# A minibinder series against a flavin reductase like domain-containing protein

The starting design was a helical minibinder of 93 residues. Its third helix lay across the target, a flavin reductase like domain-containing protein, with further contacts from helix 2, helix 4 and the C-terminus. All structures and binding outcomes here were computed, not measured.

Target sequence: MKRVVQPKVLYFGTPVVLVSSRNPDGTTNLGPMSSAWWLDRSAMLGMSASSQTVRNLVERPECVLNLVEPAMVAALDRIALLTGASEMSEAKRRRGYRYEPDKFTAAGLTREPGGLVAVDAVQESPITLEGHIVAIHRVGPEGSNLRALELAVERVNVREDLLMDQHPTHIDPLRWDPLIMKFTEYFAGGRPAYASSLARGWDMPPLQPTSPLQI

Starting binder sequence: GLELFKKTRKLGKEAIAKKDKALMEEFFKLFKEHMKKFHALLAEKAKTEKDKSALLEFKLEANQPRFKLYRLAYKALRIDPSVAPLHREVLRV

Modelled complex:
Amino acid sequence: MKRVVQPKVLYFGTPVVLVSSRNPDGTTNLGPMSSAWWLDRSAMLGMSASSQTVRNLVERPECVLNLVEPAMVAALDRIALLTGASEMSEAKRRRGYRYEPDKFTAAGLTREPGGLVAVDAVQESPITLEGHIVAIHRVGPEGSNLRALELAVERVNVREDLLMDQHPTHIDPLRWDPLIMKFTEYFAGGRPAYASSLARGWDMPPLQPTSPLQI
Amino acid sequence: GLELFKKTRKLGKEAIAKKDKALMEEFFKLFKEHMKKFHALLAEKAKTEKDKSALLEFKLEANQPRFKLYRLAYKALRIDPSVAPLHREVLRV
């Protein structure tokens, strides 16, 4: 039997991403978020229009999506309630948000120059996507502060130990362990659940047999 | 404004179609000038629009067309990487 409920958030298992964007002073802001998805070579990012990330991207649309692995979770949590916007709503203040313009230092994360974009990436991030905003869409009812940002992915950088040995241009889903957001909590350690017909239909390289301890 | 944007976009499309470096260089020159004028426009709007929400909405709507110029810039970079310094000049505006 199912019950009708009204959850506070609809994060049913979404990837955690740190979004790099360029501040007016030339420094790089980091915006943690988990309303992200991919379709072909595009990414869609859901964010408040008043966030520092959106304010930055409407001025300078280049960004980096820094994908997050479980080893980074403490760094992520140190900045979870930090904002790069010096002005914030009373609701944010009551939730414990505070202004912090240097989230790299606050998180203990290292800047790495973008290879293609003029925005710093997070060196500790095992997968970075360099790209630029191509459209901004309204989300929700009229007057909503929510936006969906459409990003063209121009370059994908992957730490070499995540690549398949026999197919070294392919990311190994047994090695990539994304940090997942479920209802404001962090999760990791997903395991193979089924032999996929989709992987065959898309001509994905076969998974190598692995011991259970490799997940 | 709009006339400079249309001219810049038309030139960018032509430069890419012809794979012509000289046209790409002119495209980046116009793109840089467009961006300077666009940032000046936003600064002027901020002087007269005191409602922060309305100002942000203006910026969001005004920026949509120019995202297309960035897409053209990346196409140009894929055709001829030697234009990368010009692209970086635009990004610094």

Binder L56, L60, F67 and Y70 covered a largely nonpolar surface that included target A49, V58, P61, I133, V134 and I136, and binder Y74 hydrogen-bonded to target E62. Salt bridges flanked this surface, among them binder E57 with target R138 and R147, and binder R78 with target E154. All mutations below were in the binder.

## Design 1: Q64I+L91A

Judged against the starting design, Q64I+L91A conferred improved predicted binding. Binder Q64 had hydrogen-bonded to the backbone of target I136, whereas I64 found no lasting partner. Binder L91 had lain against target E62 and A118 and made a backbone hydrogen bond to target R22, but alanine only grazed them. Meanwhile binder F38 and H39 settled against target E59, with H39 also reaching target R60. These gains may have outweighed the losses, though neither mutation was tested alone. This design became the running best.

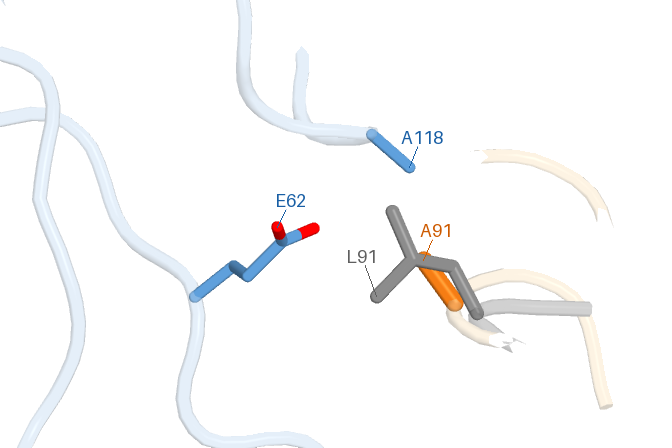
L91A beside target E62 and A118, with the old side chain gray, the new one orange and target residues blue. In every panel, a dashed line is a polar contact in that particular model; a bond that most other predictions lack is treated as absent in the text.

## Design 2: F67D

With F67D, predicted affinity for the target worsened sharply. Binder F67, on helix 3, had covered target P61 and the stretch from I133 to I136, and the variant could not be placed reliably. Burying a small, charged side chain on this nonpolar patch was probably costly. F67 was kept.

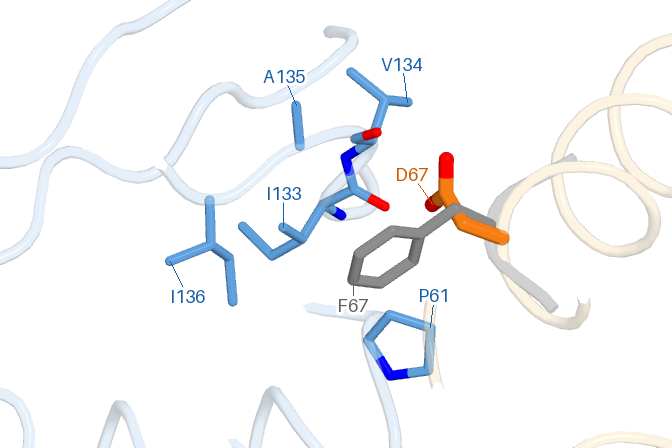
F67D, with the variant laid onto the earlier design's pose, beside target P61, I133, V134, A135 and I136.

## Design 3: Y74L+R92K

The modelled interaction between the target and the Y74L+R92K variant suffered badly. Binder Y74 had hydrogen-bonded to target E62 and rested on target L116, H132 and E154, while binder R92 had lain against target R22 despite their like charges. No dependable binding arrangement emerged for the variant. Loss of the tyrosine ring and hydroxyl was a plausible cause, but R92K may have contributed. Neither was retained.

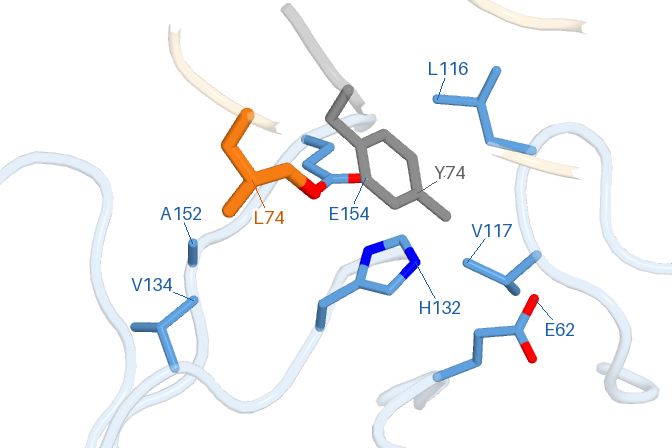
Y74L among target residues including E62, L116, H132 and E154.

## Design 4: L42G+R88K

L42G+R88K was predicted to be a strongly affinity-enhancing change. Glycine removed the contact of binder L42 with target E59. On helix 4, binder R88 had hydrogen-bonded to the backbone of target G114 and G115; lysine kept the G114 bond and lay along target L116, V117 and A118. Binder K59 also shifted its packing from target V58 to target E59. A closer fit of lysine to the target loop may have helped, although the two mutations were not separated. Both entered the running best.

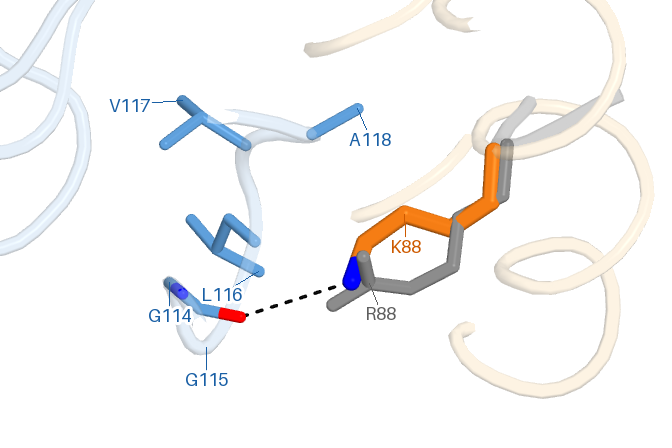
R88K beside the target loop from G114 to A118.

## Design 5: Y74F+V93S

Modelling Y74F+V93S suggested poorer binding. Binder F74 kept the ring contacts with target L116, H132 and E154, but had no hydroxyl for target E62. Binder S93 preserved the backbone hydrogen bond to target R60, while binder H39 lost contact with that arginine. The missing hydroxyl was the more obvious explanation, though not an isolated one. The running best stood.

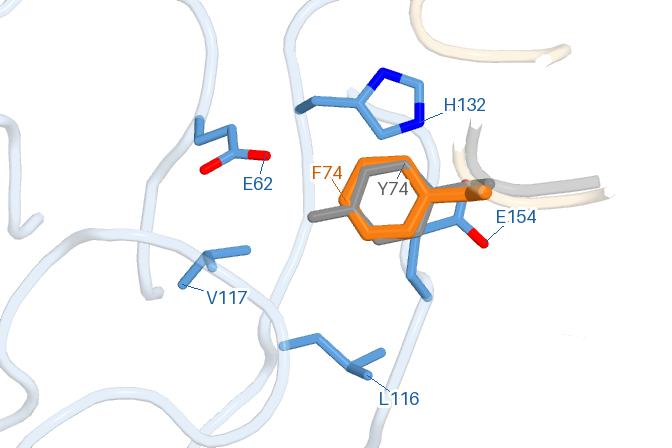
Y74F with target E62, L116, V117, H132 and E154.

## Design 6: F67V+Y74H

For F67V+Y74H, the prediction was reduced binding. Binder F67 had spanned target P61, I133 and V134, of which valine reached only V134. Binder H74 still hydrogen-bonded to target E62 but no longer met target E154. Elsewhere, binder K52 came near the like-charged target R55. Both smaller side chains seemed to cover the surface less well, and the pair was dropped.

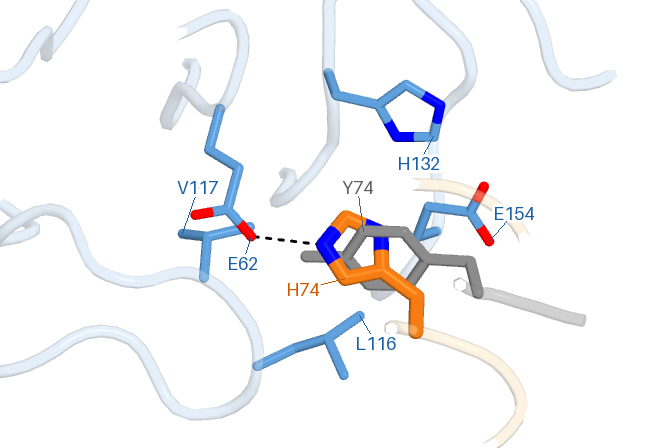
Y74H with target E62, L116, V117, H132 and E154.

## Design 7: N63A

Judged against the running best, N63A conferred diminished predicted binding. Binder N63 had hydrogen-bonded to the backbone of target V58, whereas alanine offered that residue only nonpolar contact. Other packing also lapsed, including binder L56 on target V58 and binder Y70 on target H132. In this background a methyl group apparently could not make up for the amide, so N63 stayed.

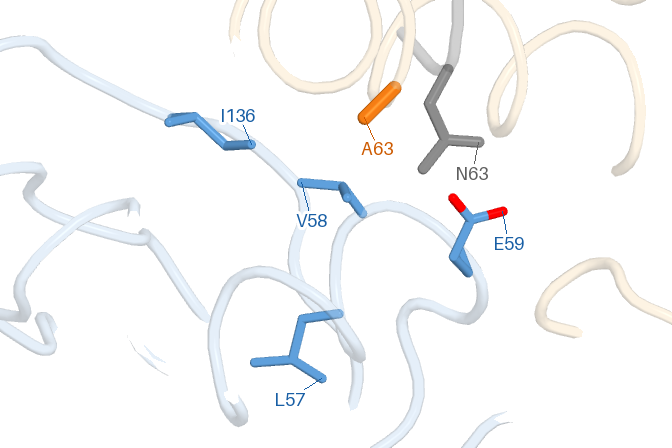
N63A near target L57, V58, E59 and I136.

## Design 8: L56F

With L56F, predicted affinity was roughly maintained. Both side chains touched target A49 and V58, and phenylalanine exchanged a contact with target R55 for one with target V54. The site appeared to accept either hydrophobic shape. The running best was unchanged.

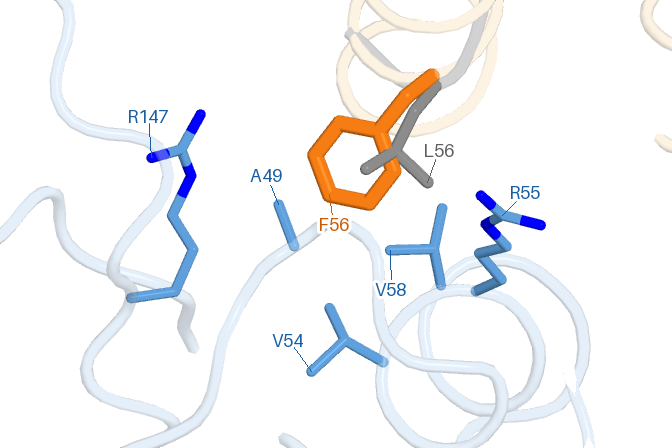
L56F with target A49, V54, R55, V58 and R147.

## Design 9: E57Q

The computed interaction between the target and the E57Q variant suffered. Binder E57 had formed salt bridges with target R138 and R147, which glutamine scarcely reached. Because the two side chains are similar in size, the lost negative charge was the likely cause. E57 was kept.

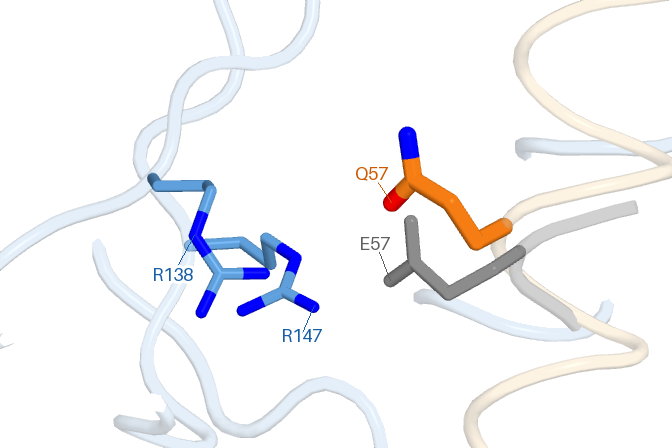
E57Q facing target R138 and R147.

## Design 10: K88F

K88F was a strongly affinity-reducing change in the prediction. Binder K88 had hydrogen-bonded to the backbone of target G114 and lain along the following loop residues. Phenylalanine left that loop and only brushed target E62, while binder H39 lost its packing on target E59 and R60. New hydrogen bonds from binder R66 to the backbone of target V58 and E59 evidently did not compensate. The loop seemed to favor a flexible hydrogen-bond donor, and K88 remained.

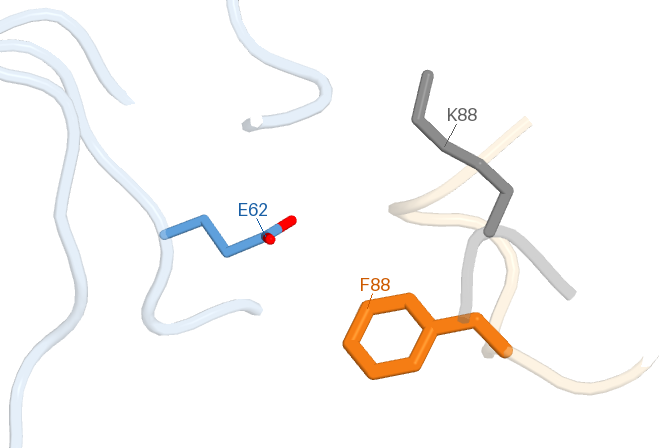
K88F near target E62, with the old binder laid onto the new pose.

## Design 11: F38D+A91L

Modelling F38D+A91L suggested poorer binding. The restored binder L91 again met target E62 and A118, but D38 gave up the contact that binder F38 had made with target E59. Binder F67 and R71 also came away from target V134. Placing an acid near a target glutamate may have been unfavorable, although its effect could not be separated from that of the leucine. Neither mutation was carried forward.

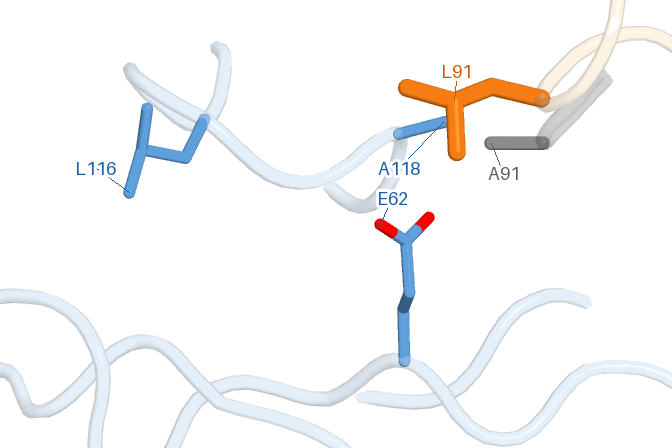
A91L beside target E62, L116 and A118.

## Design 12: L56F+N63A+Y70F+L77I

For L56F+N63A+Y70F+L77I, the prediction was enhanced binding. Binder F56 lay against target A49, V54 and V58, and binder A63 again traded a hydrogen bond for packing on target V58. Binder F70 kept the tyrosine's contacts with target P61, E62 and H132, while position 77 had no persistent contact before or after.

Alone, L56F had been about neutral and N63A unfavorable, so the gain presumably involved Y70F, L77I or the combination. The contacts did not show which. All four entered the running best.

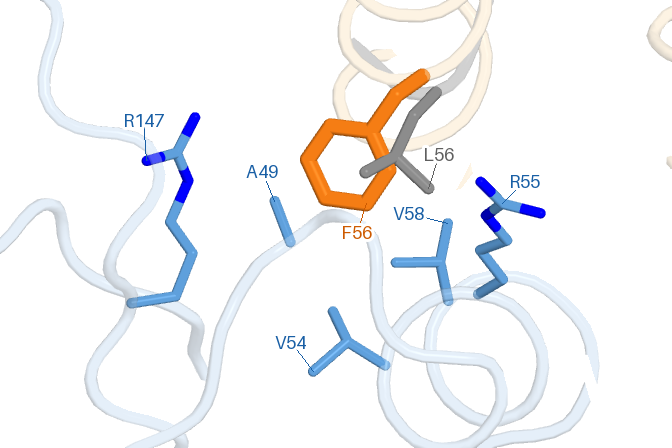
L56F among target A49, V54, R55, V58 and R147.

## Design 13: K59L

Judged against the running best, K59L conferred essentially no change in predicted binding. The salt bridge from binder K59 to target E59 disappeared, and leucine made only glancing contact with target V58 and E59. That bridge apparently added little, as is common for exposed ion pairs. The mutation was not adopted.

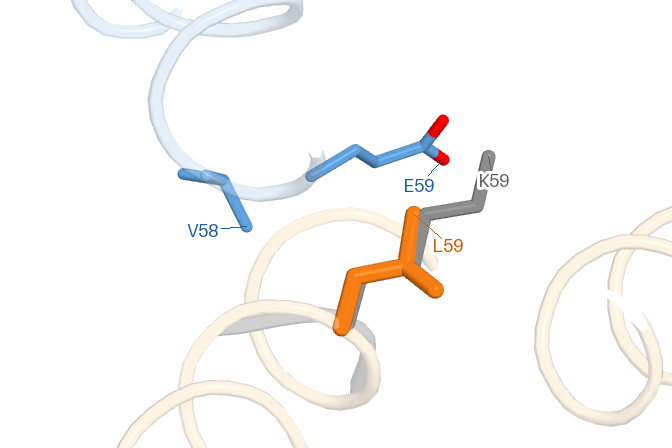
K59L next to target V58 and E59.

## Design 14: H39N+F70W

With H39N+F70W, predicted affinity worsened. Binder H39 had rested on target E59 and R60, which the shorter asparagine hardly reached. Binder W70 kept target P61 and E62 but lost target H132, so the larger ring brought no new partners. Either mutation could have been responsible, and both were dropped.

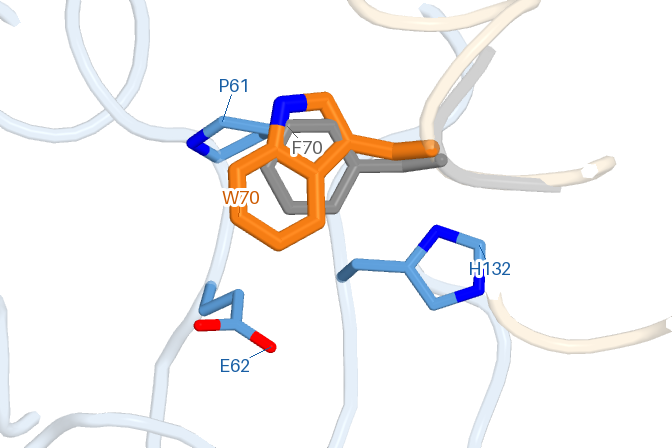
F70W with target P61, E62 and H132.

## Design 15: V93K

The modelled interaction between the target and the V93K variant suffered. The binder's last residue kept its backbone hydrogen bond to target R60. Elsewhere, binder H39 gained a hydrogen bond to target E59 and binder F67 lost contact with target I136. A positive charge near the arginine may have been unfavorable, but the contacts gave no clear explanation. V93 stayed.

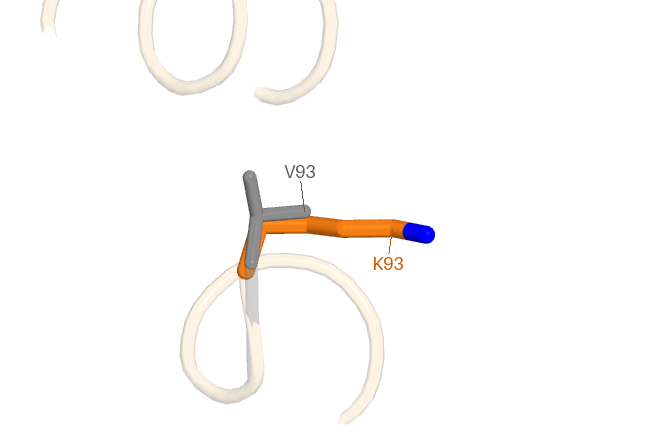
V93K, with no target residue close enough to be drawn.

## Design 16: R66S

R66S was predicted to be an affinity-enhancing change. Neither arginine nor serine at this helix 3 position held a stable contact with the target. Binder F67 lost its packing on target I136, as did binder F70 on target H132, so the contacts did not explain the gain. The mutation was carried forward.

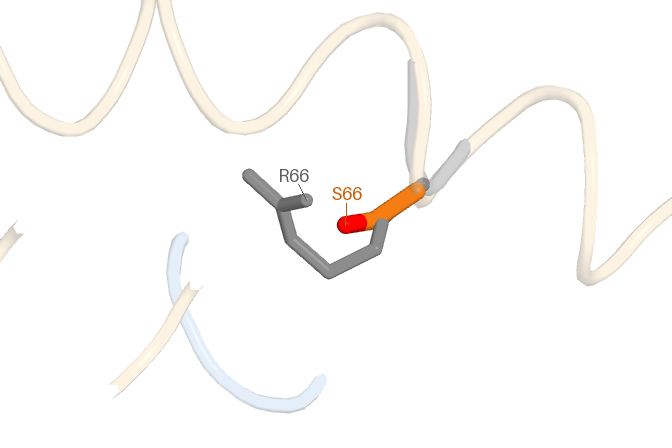
R66S, with no target residue near enough to be shown.

## The best design and what the target favored

Design 16 was the best overall, with far better predicted binding than the start and a confidently modelled interface. It carried L42G+L56F+N63A+Q64I+R66S+Y70F+L77I+R88K+L91A.

Final binder sequence: GLELFKKTRKLGKEAIAKKDKALMEEFFKLFKEHMKKFHALGAEKAKTEKDKSALFEFKLEAAIPSFKLFRLAYKAIRIDPSVAPLHKEVARV

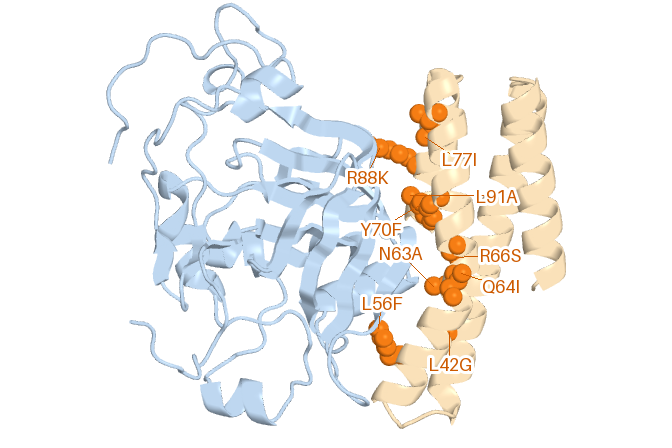
The whole final complex, with the target pale blue, the binder pale orange and side chains that differ from the start as orange spheres.

The predictions favored a hydrophobic face on helix 3, with binder F56, L60 and A63 around target V58, and binder F67 and F70 over target P61. Position 67 appeared to need a large nonpolar side chain. Position 74 did best with tyrosine, which combined broad ring contacts with a hydrogen bond to target E62. Around this core, the favored residues were an acid at binder 57, facing target R138 and R147, and a flexible donor such as lysine at binder 88, reaching the target backbone at G114. Binder F38 and H39 added packing on target E59.

Binder 56 accepted leucine or phenylalanine, and binder 59 lysine or leucine. Serine was preferred to arginine at 66, while alanine at 63 was carried forward only alongside other mutations. The predictions argued against an acid at 67, a neutral amide at 57, phenylalanine at 88 and lysine at 93. On the less direct evidence of paired mutations, they also argued against replacing binder Y74, F38 or H39.